# Substitutions in a minibinder against a CBS domain protein

The target was a CBS domain containing protein from Desulfocurvibacter africanus.

Target sequence: MLVDEAMTKKVLTVEPDTKLEALLSTYRHDEISRLVYVVDKKEGLLGIISSFDILTKLVGGTGLNKLLGRRTVFDIKDGIEQHKHLTAADLMITNYLSVAPYENVTRAMEIISQKRILALPVASDNKLRGEISRYSILRAIARAGMRLPLG

Starting binder: SDIDDRFDAAYDDIRDEFRDTVRDEFPGDDDALDAFDALFDAIRDMMRDDFQLQGDPDDLRLELLFPLVLFILQWEKR

Backbone model:
Amino acid sequence: MLVDEAMTKKVLTVEPDTKLEALLSTYRHDEISRLVYVVDKKEGLLGIISSFDILTKLVGGTGLNKLLGRRTVFDIKDGIEQHKHLTAADLMITNYLSVAPYENVTRAMEIISQKRILALPVASDNKLRGEISRYSILRAIARAGMRLPLG
Amino acid sequence: SDIDDRFDAAYDDIRDEFRDTVRDEFPGDDDALDAFDALFDAIRDMMRDDFQLQGDPDDLRLELLFPLVLFILQWEKR
């Protein structure tokens, strides 16, 4: 099974100059992707943003382990106001891993498991093609009539 | 199954804590609590059925914190 056969083509994208508040509005309760992909006008992948990276920026890494109760919401709201001028380019990571659509899904599964990440960008020819995740691979295996050893 | 039962228990504990936060943020606003309940019930069903949560309850709490923050911000703006 190729990555192209198991990837999700529609993902969340933003331009690098997207401000924090606009970026937060792209995060809906849609479950398919927790990553936002920062792309240029030619759909070249510049970076990725996770919800964890956003929260860490707003309250700090050690603050996340102490996010309890009313103080947590106040600290996050205060962090959003202090950082309202940040852009997607400021928040993104650029040292991400990726896979090509012509690679085998076993390569993607290896990276996902070893790095303990939820998803990978699928890219070729300097363009974002989609996203591959454990969920998208399991769904593709189920559609192919393969049995999953989950129980 | 035992995995589904452990997920449901961990999720419900987090949702109840977050529901208290929403009630405190919007006192007397029963519509906010109803909307929160509907949202977090949909998230619970999606996460149980689609992603097969395997992790630590602390990881689940971190994953749900972002939807809580987004709900509060969006409710304030309406």

Every structure and effect here was computed, by comparing predicted interfaces, and none was measured.

## Variant 1: E63R and F66M

With E63R and F66M, the binder's predicted hold on the target was neither tighter nor looser. These substitutions reversed a charge and replaced a ring with a flexible chain, both in binder helix 3. Neither the starting design nor the variant could be placed reliably on the target, so there were no contacts to compare. The start remained the reference, the best design so far.

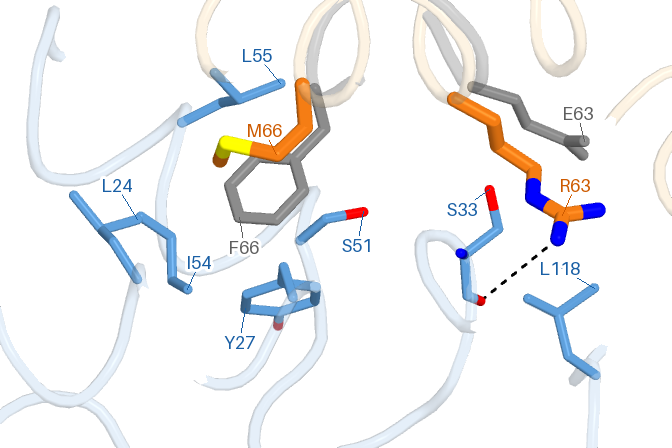
E63R and F66M with target L24, Y27, L55 and L118; in close-ups, old side chains are gray, new ones orange and target residues blue. Here and below, any dashes link polar atoms that lie close in one sampled model; some don't hold up in repeat predictions, and the text doesn't count them.

## Variant 2: D50M and Q74Y

Swapping in D50M and Q74Y left an about equally good binder in the prediction. Helix 2 lost an acid and helix 3 gained a ring, but the binding position stayed uncertain, and neither substitution was kept.

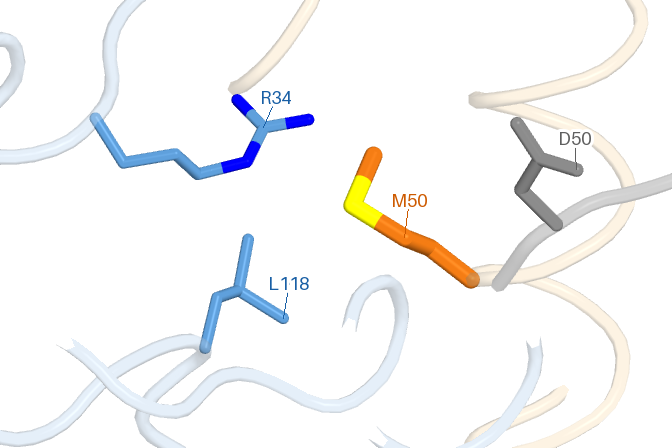
D50M with target R34 and L118.

## Variant 3: D24W and F66Q

Compared with the reference, the binder carrying D24W and F66Q showed a loss of predicted affinity. It had a bulky ring in place of an acid in helix 1, and a polar amide in place of a ring in helix 3. With neither complex well defined, contacts could not explain the loss.

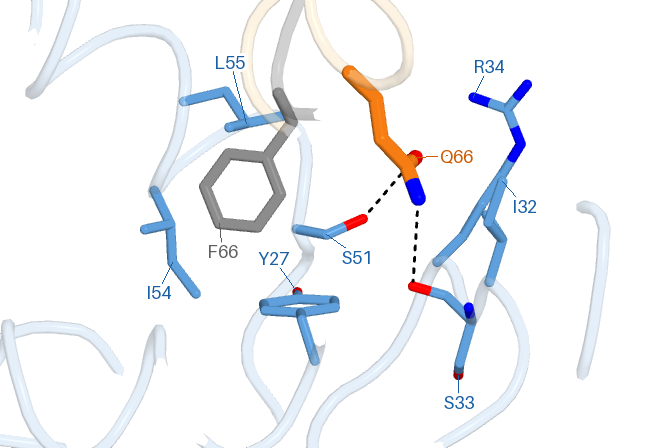
F66Q with target Y27, I54 and L55.

## Variant 4: L65F and I72E

Binding was modelled for L65F and I72E, which together hurt it. One enlarged a hydrophobic side chain in helix 3, and the other replaced one with a charge. Again no dependable arrangement emerged to show which mattered, and both were dropped.

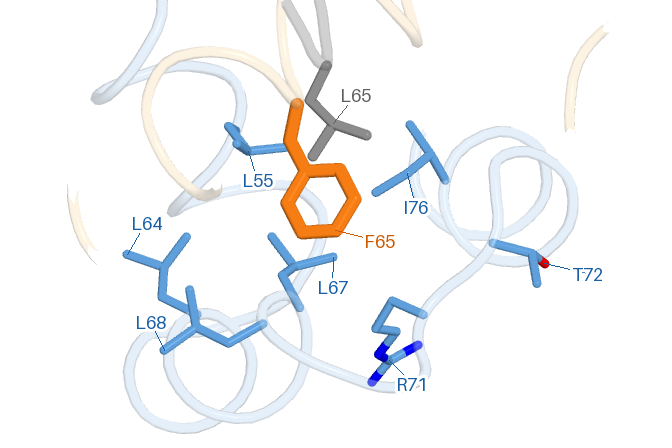
L65F with target L55, L64 and I76.

## Variant 5: L62I and F66M

The variant with L62I and F66M was classed as affinity-neutral in the prediction. Both substitutions preserved hydrophobic character in helix 3, and neither design settled on a clear site. The start was still the reference.

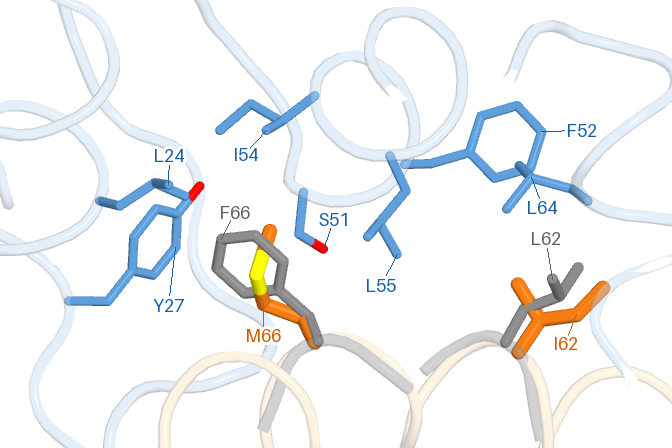
L62I and F66M with target L24, Y27, L55 and L64.

## Variant 6: I43N and M46E

The takeaway for I43N and M46E was that predicted binding improved. A well-defined complex now appeared, with these helix 2 positions at the interface. Binder N43 packed against target I32 and hydrogen-bonded to its backbone, which an isoleucine side chain cannot do. Binder E46 formed a salt bridge with target R34 and lay against target Y135.

Such directional polar contacts may have helped fix the binder's orientation, although neither substitution was tested alone. This variant became the reference.

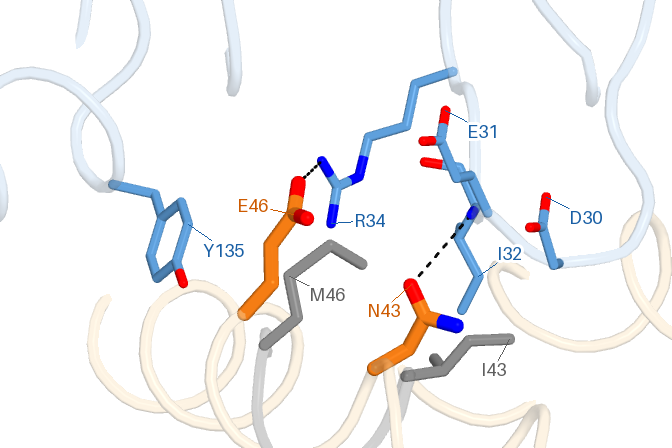
I43N and M46E with target I32, R34 and Y135.

## Variant 7: E17W and F71H

With E17W and F71H, the modelled hold was much looser. Binder E17, in helix 1, had rested against target L68, while binder F71, in helix 3, had no consistent target partner. The variant lost its defined placement. Tryptophan may have crowded the interface, or histidine may have disturbed the binder's own packing. Both were discarded.

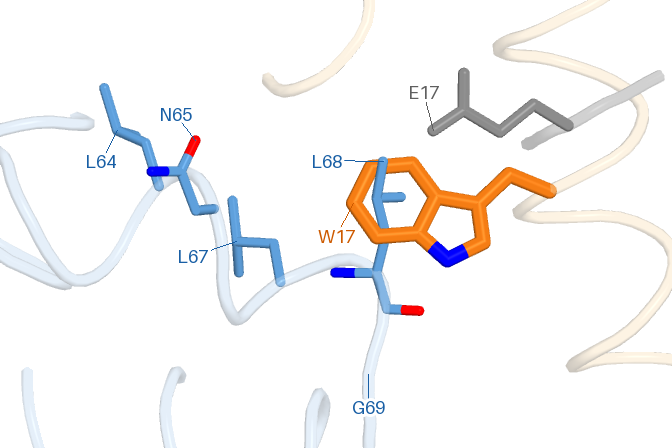
E17W with target L67, L68 and G69.

## Variant 8: L64I

Swapping in L64I left a weaker predicted binder. Binder L64, in helix 3, had only grazed target I32, and isoleucine made no lasting contact. Binder L65 also lost target L64, while binder L62 and L70 picked up target L68 and L24, respectively.

These mixed shifts did not clearly explain the loss. Isoleucine branches close to the backbone and suits helices less well than leucine, which may have contributed. Leucine stayed.

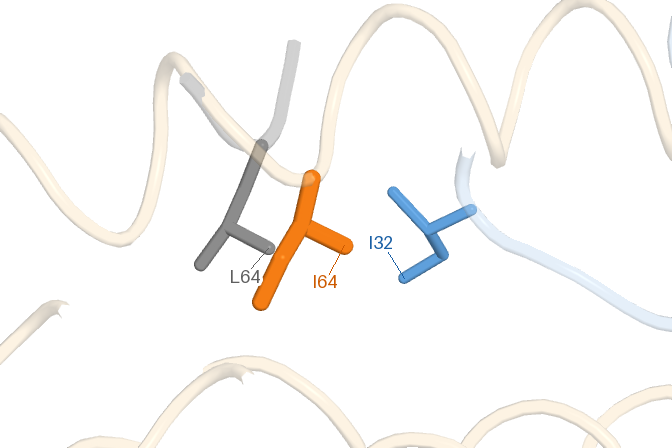
L64I with target I32.

## Variant 9: E25N and E46D

Against the reference, the binder carrying E25N and E46D showed a large loss of computed affinity. Binder E25, in helix 1, had hydrogen-bonded to the backbone of target T72 and packed against target T72 and V73. Binder E46 had paired with target R34.

The variant had no reliable placement and was dropped. Both replacements were shorter and less favorable to a helix, so lost reach or local stability could have been responsible.

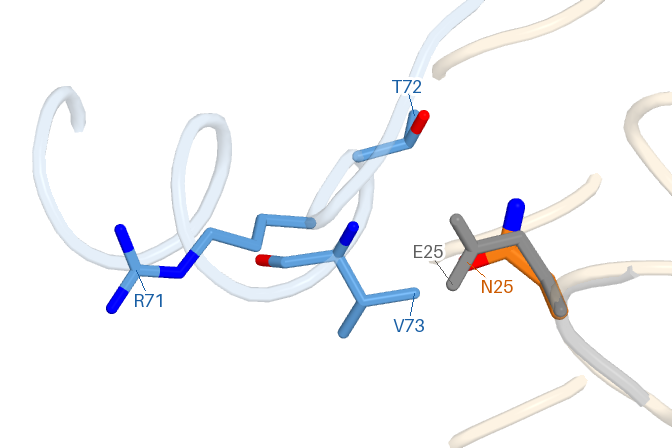
E25N with target R71, T72 and V73.

## Variant 10: L53M and L70Q

Binding was modelled for L53M and L70Q, which hurt it severely. Binder L53, at the end of helix 2, had brushed target R116, I117 and L118, and binder L70, in helix 3, had packed against target Y27. No clear complex remained. Putting a polar amide beside that aromatic ring was a plausible cause, but the pair could not be separated, and neither was kept.

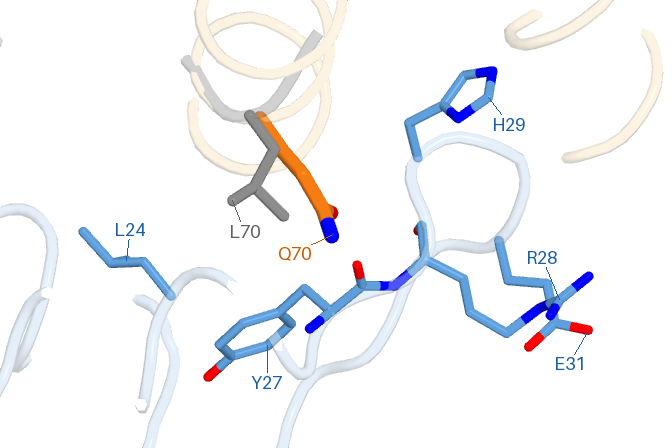
L70Q with target L24, Y27 and H29.

## Variant 11: L73S

The L73S variant was classed as strongly affinity-reducing in the prediction. Binder L73, in helix 3, had packed against I76 and I80 on a target helix. With serine, the binder no longer had a defined position. A small polar side chain presumably could not cover this hydrophobic patch, and leucine was retained.

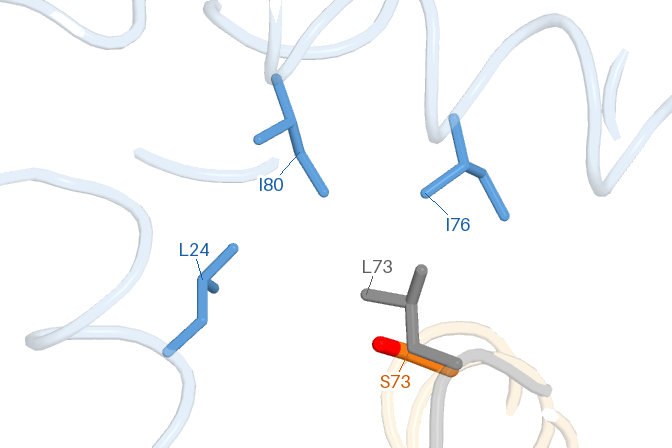
L73S with target L24, I76 and I80.

## Variant 12: Q74F

The takeaway for Q74F was that predicted binding held steady. Binder Q74, in helix 3, had hydrogen-bonded to the backbone of target Y27 and H29 and to the H29 side chain. Phenylalanine gave up those bonds but still packed against target H29, while binder L73 lost target I80. Either ring packing compensated or the bonds contributed little. The reference did not change.

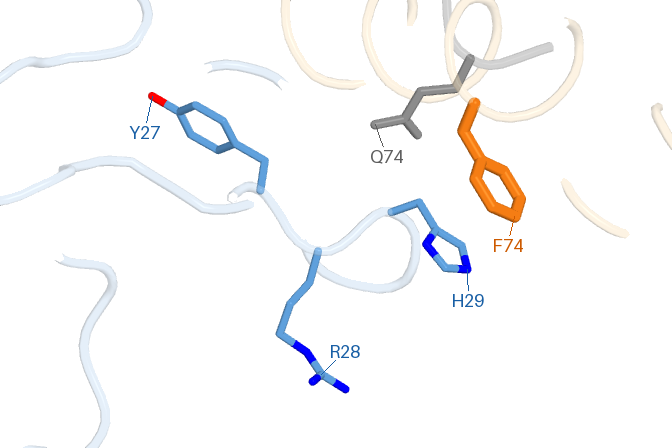
Q74F with target Y27, R28 and H29.

## Variant 13: Q74R

With Q74R, the computed hold was neither tighter nor looser. In place of glutamine's bonds, arginine donated hydrogen bonds to the backbone of target L24, Y27 and R28, and it packed against target Y27 and H29. Elsewhere, binder T21 met target G69, binder R61 bonded to the backbone of target L67, and binder L73 again lost target I80.

New contacts thus brought no net gain, suggesting that position 74 was tolerant. Glutamine stayed.

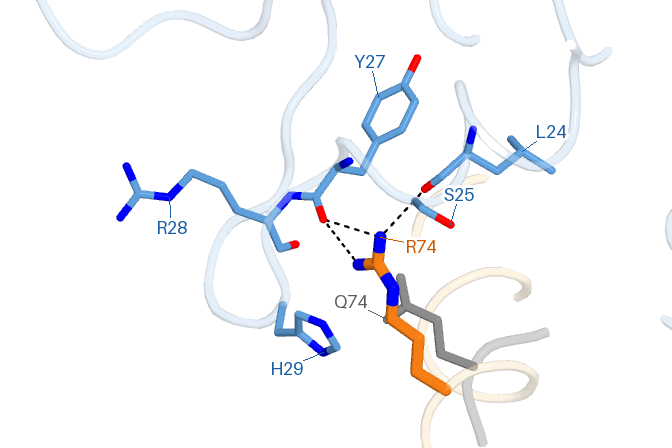
Q74R with target L24, Y27, R28 and H29.

## Variant 14: Q52T and F66Y

Swapping in Q52T and F66Y left a far weaker predicted binder. Binder Q52, in helix 2, had made only glancing contact with target R134, whereas binder F66 had nestled among target L24, Y27, S51, I54 and L55. The variant could not be placed with confidence and was dropped.

Tyrosine's hydroxyl may have fitted poorly in that largely hydrophobic pocket, though threonine could also have contributed. The earlier F66M variants said little about the pocket, since they lacked a defined complex.

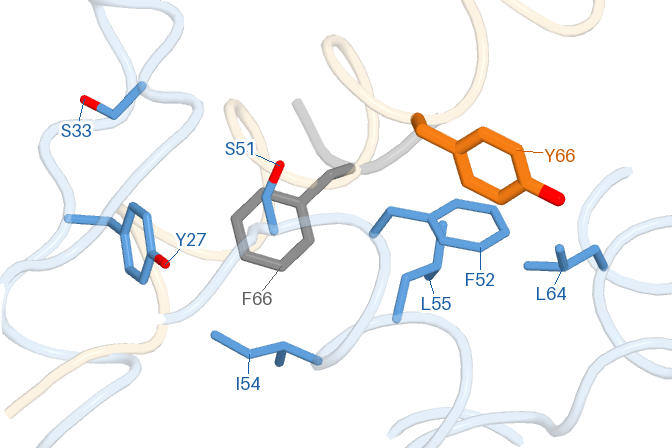
F66Y with target Y27, S51, I54 and L55.

## Variant 15: R61S and L73M

Relative to the reference, the binder carrying R61S and L73M showed a steep loss of predicted affinity. In helix 3, binder R61 had lightly touched target L68, and binder L73 had covered target I76 and I80. The binding position became uncertain again. Together with L73S, this hinted that position 73 needed leucine's shape as well as its hydrophobicity, but R61S clouded that inference. Neither substitution was kept.

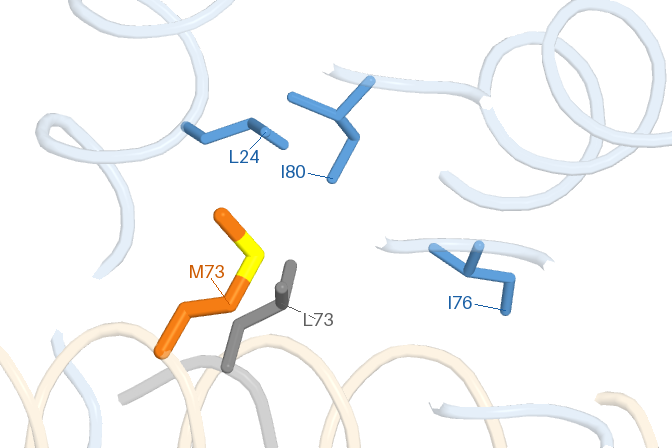
L73M with target L24, I76 and I80.

## Variant 16: D49V

Binding was modelled for D49V, which helped it greatly. Binder D49, in helix 2, had packed against target Y135 without forming a salt bridge. Valine kept that contact and also packed against target R134 and L138.

Burying an unpaired carboxylate is costly, so a nonpolar group probably suited this surface better. Even arginine offers a hydrocarbon stalk to pack against. As the only substitution, D49V accounted for the gain, and it was carried into the new reference.

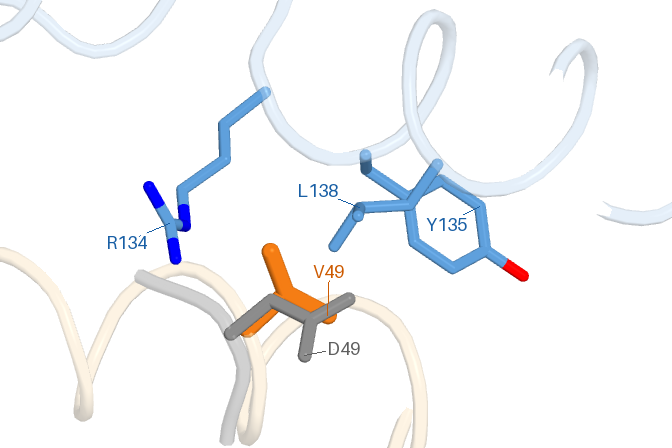
D49V with target R134, Y135 and L138.

## Variant 17: E46M and Q54Y

The variant with E46M and Q54Y was classed as affinity-enhancing in the prediction. Restoring methionine at binder position 46 gave up the salt bridge with target R34, but the side chain packed against target I32, R34 and Y135. At the end of helix 2, binder Q54 had touched target L118 and bonded through its own backbone to target R116. Binder Y54 packed against both and hydrogen-bonded to the target R116 backbone.

Broader packing may explain the gain, though the credit could not be divided. The E46 salt bridge was evidently dispensable in this setting. This variant became the reference.

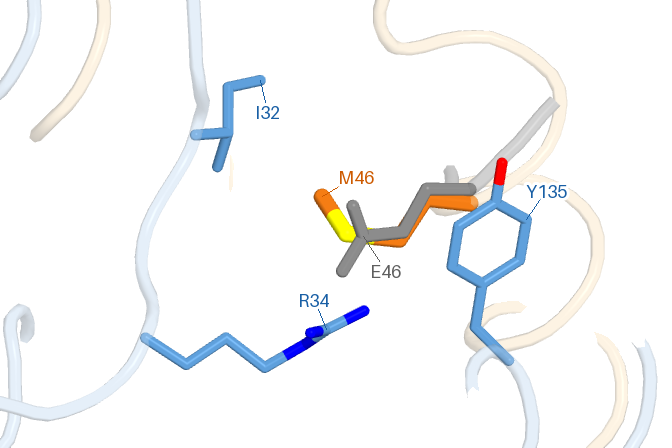
E46M with target I32, R34 and Y135.

## Variant 18: M47F and Q74R

The takeaway for M47F and Q74R was that predicted binding deteriorated sharply. Binder F47, in helix 2, packed against target I32 as methionine had. Binder R74 traded glutamine's hydrogen bond to target H29 for one to the target R28 backbone. Binder L39 and V69 gained packing on target I32 and V73, respectively, but binder E25 lost target V73 and binder N43 lost its bond to the target D30 backbone.

Since Q74R alone had been neutral in an earlier reference, suspicion fell on M47F, whose rigid ring may have displaced its neighbors. It was not tested alone, and both substitutions were dropped.

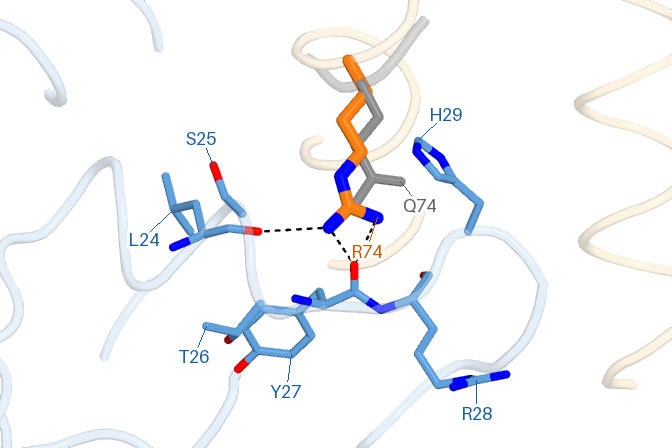
Q74R with target Y27, R28 and H29.

## The resulting design

Variant 17 was the best overall, with a confidently modelled interface and far better predicted binding than the start. Because position 46 had returned to methionine, it differed from the start only by I43N, D49V and Q54Y.

Final binder: SDIDDRFDAAYDDIRDEFRDTVRDEFPGDDDALDAFDALFDANRDMMRVDFQLYGDPDDLRLELLFPLVLFILQWEKR

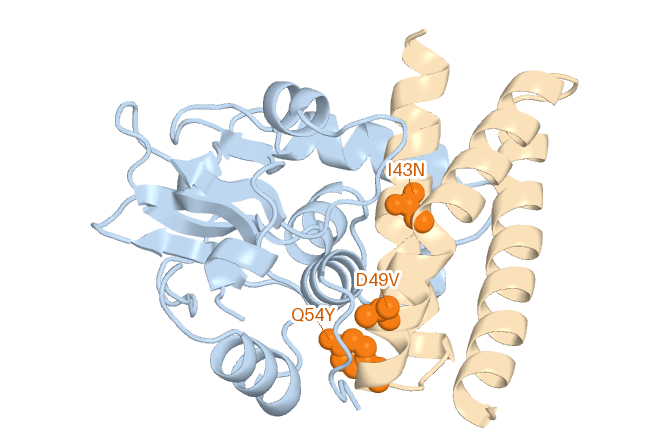
The whole final complex, with the target pale blue, the binder pale orange and side chains that differ from the start as orange spheres.

## What the target wants from a binder

Along binder helix 2, the predictions favored a compact nonpolar side chain at position 49, against target R134, Y135 and L138. This was the clearest single gain. They also favored asparagine at 43, bonded to the backbone of target D30 and I32, methionine at 46 and tyrosine at 54, although these arrived in paired substitutions. Binder D50 supplied a salt bridge to target R34 in the final model.

Along helix 3, the predictions favored retaining hydrophobic packing: binder F66 among target L24, Y27, I54 and L55, binder L70 on target Y27, and binder L73 on target I76 and I80. Binder D59, E76 and K77 formed salt bridges with target R116, K77 and E21, respectively, but their importance was untested. Binder position 74 accepted an amide, a ring or a positive charge.

The predictions argued most directly against an acid at binder position 49, serine at 73 and isoleucine at 64. Less certainly, they disfavored added polar groups at 66 and 70 and an aromatic ring at 47.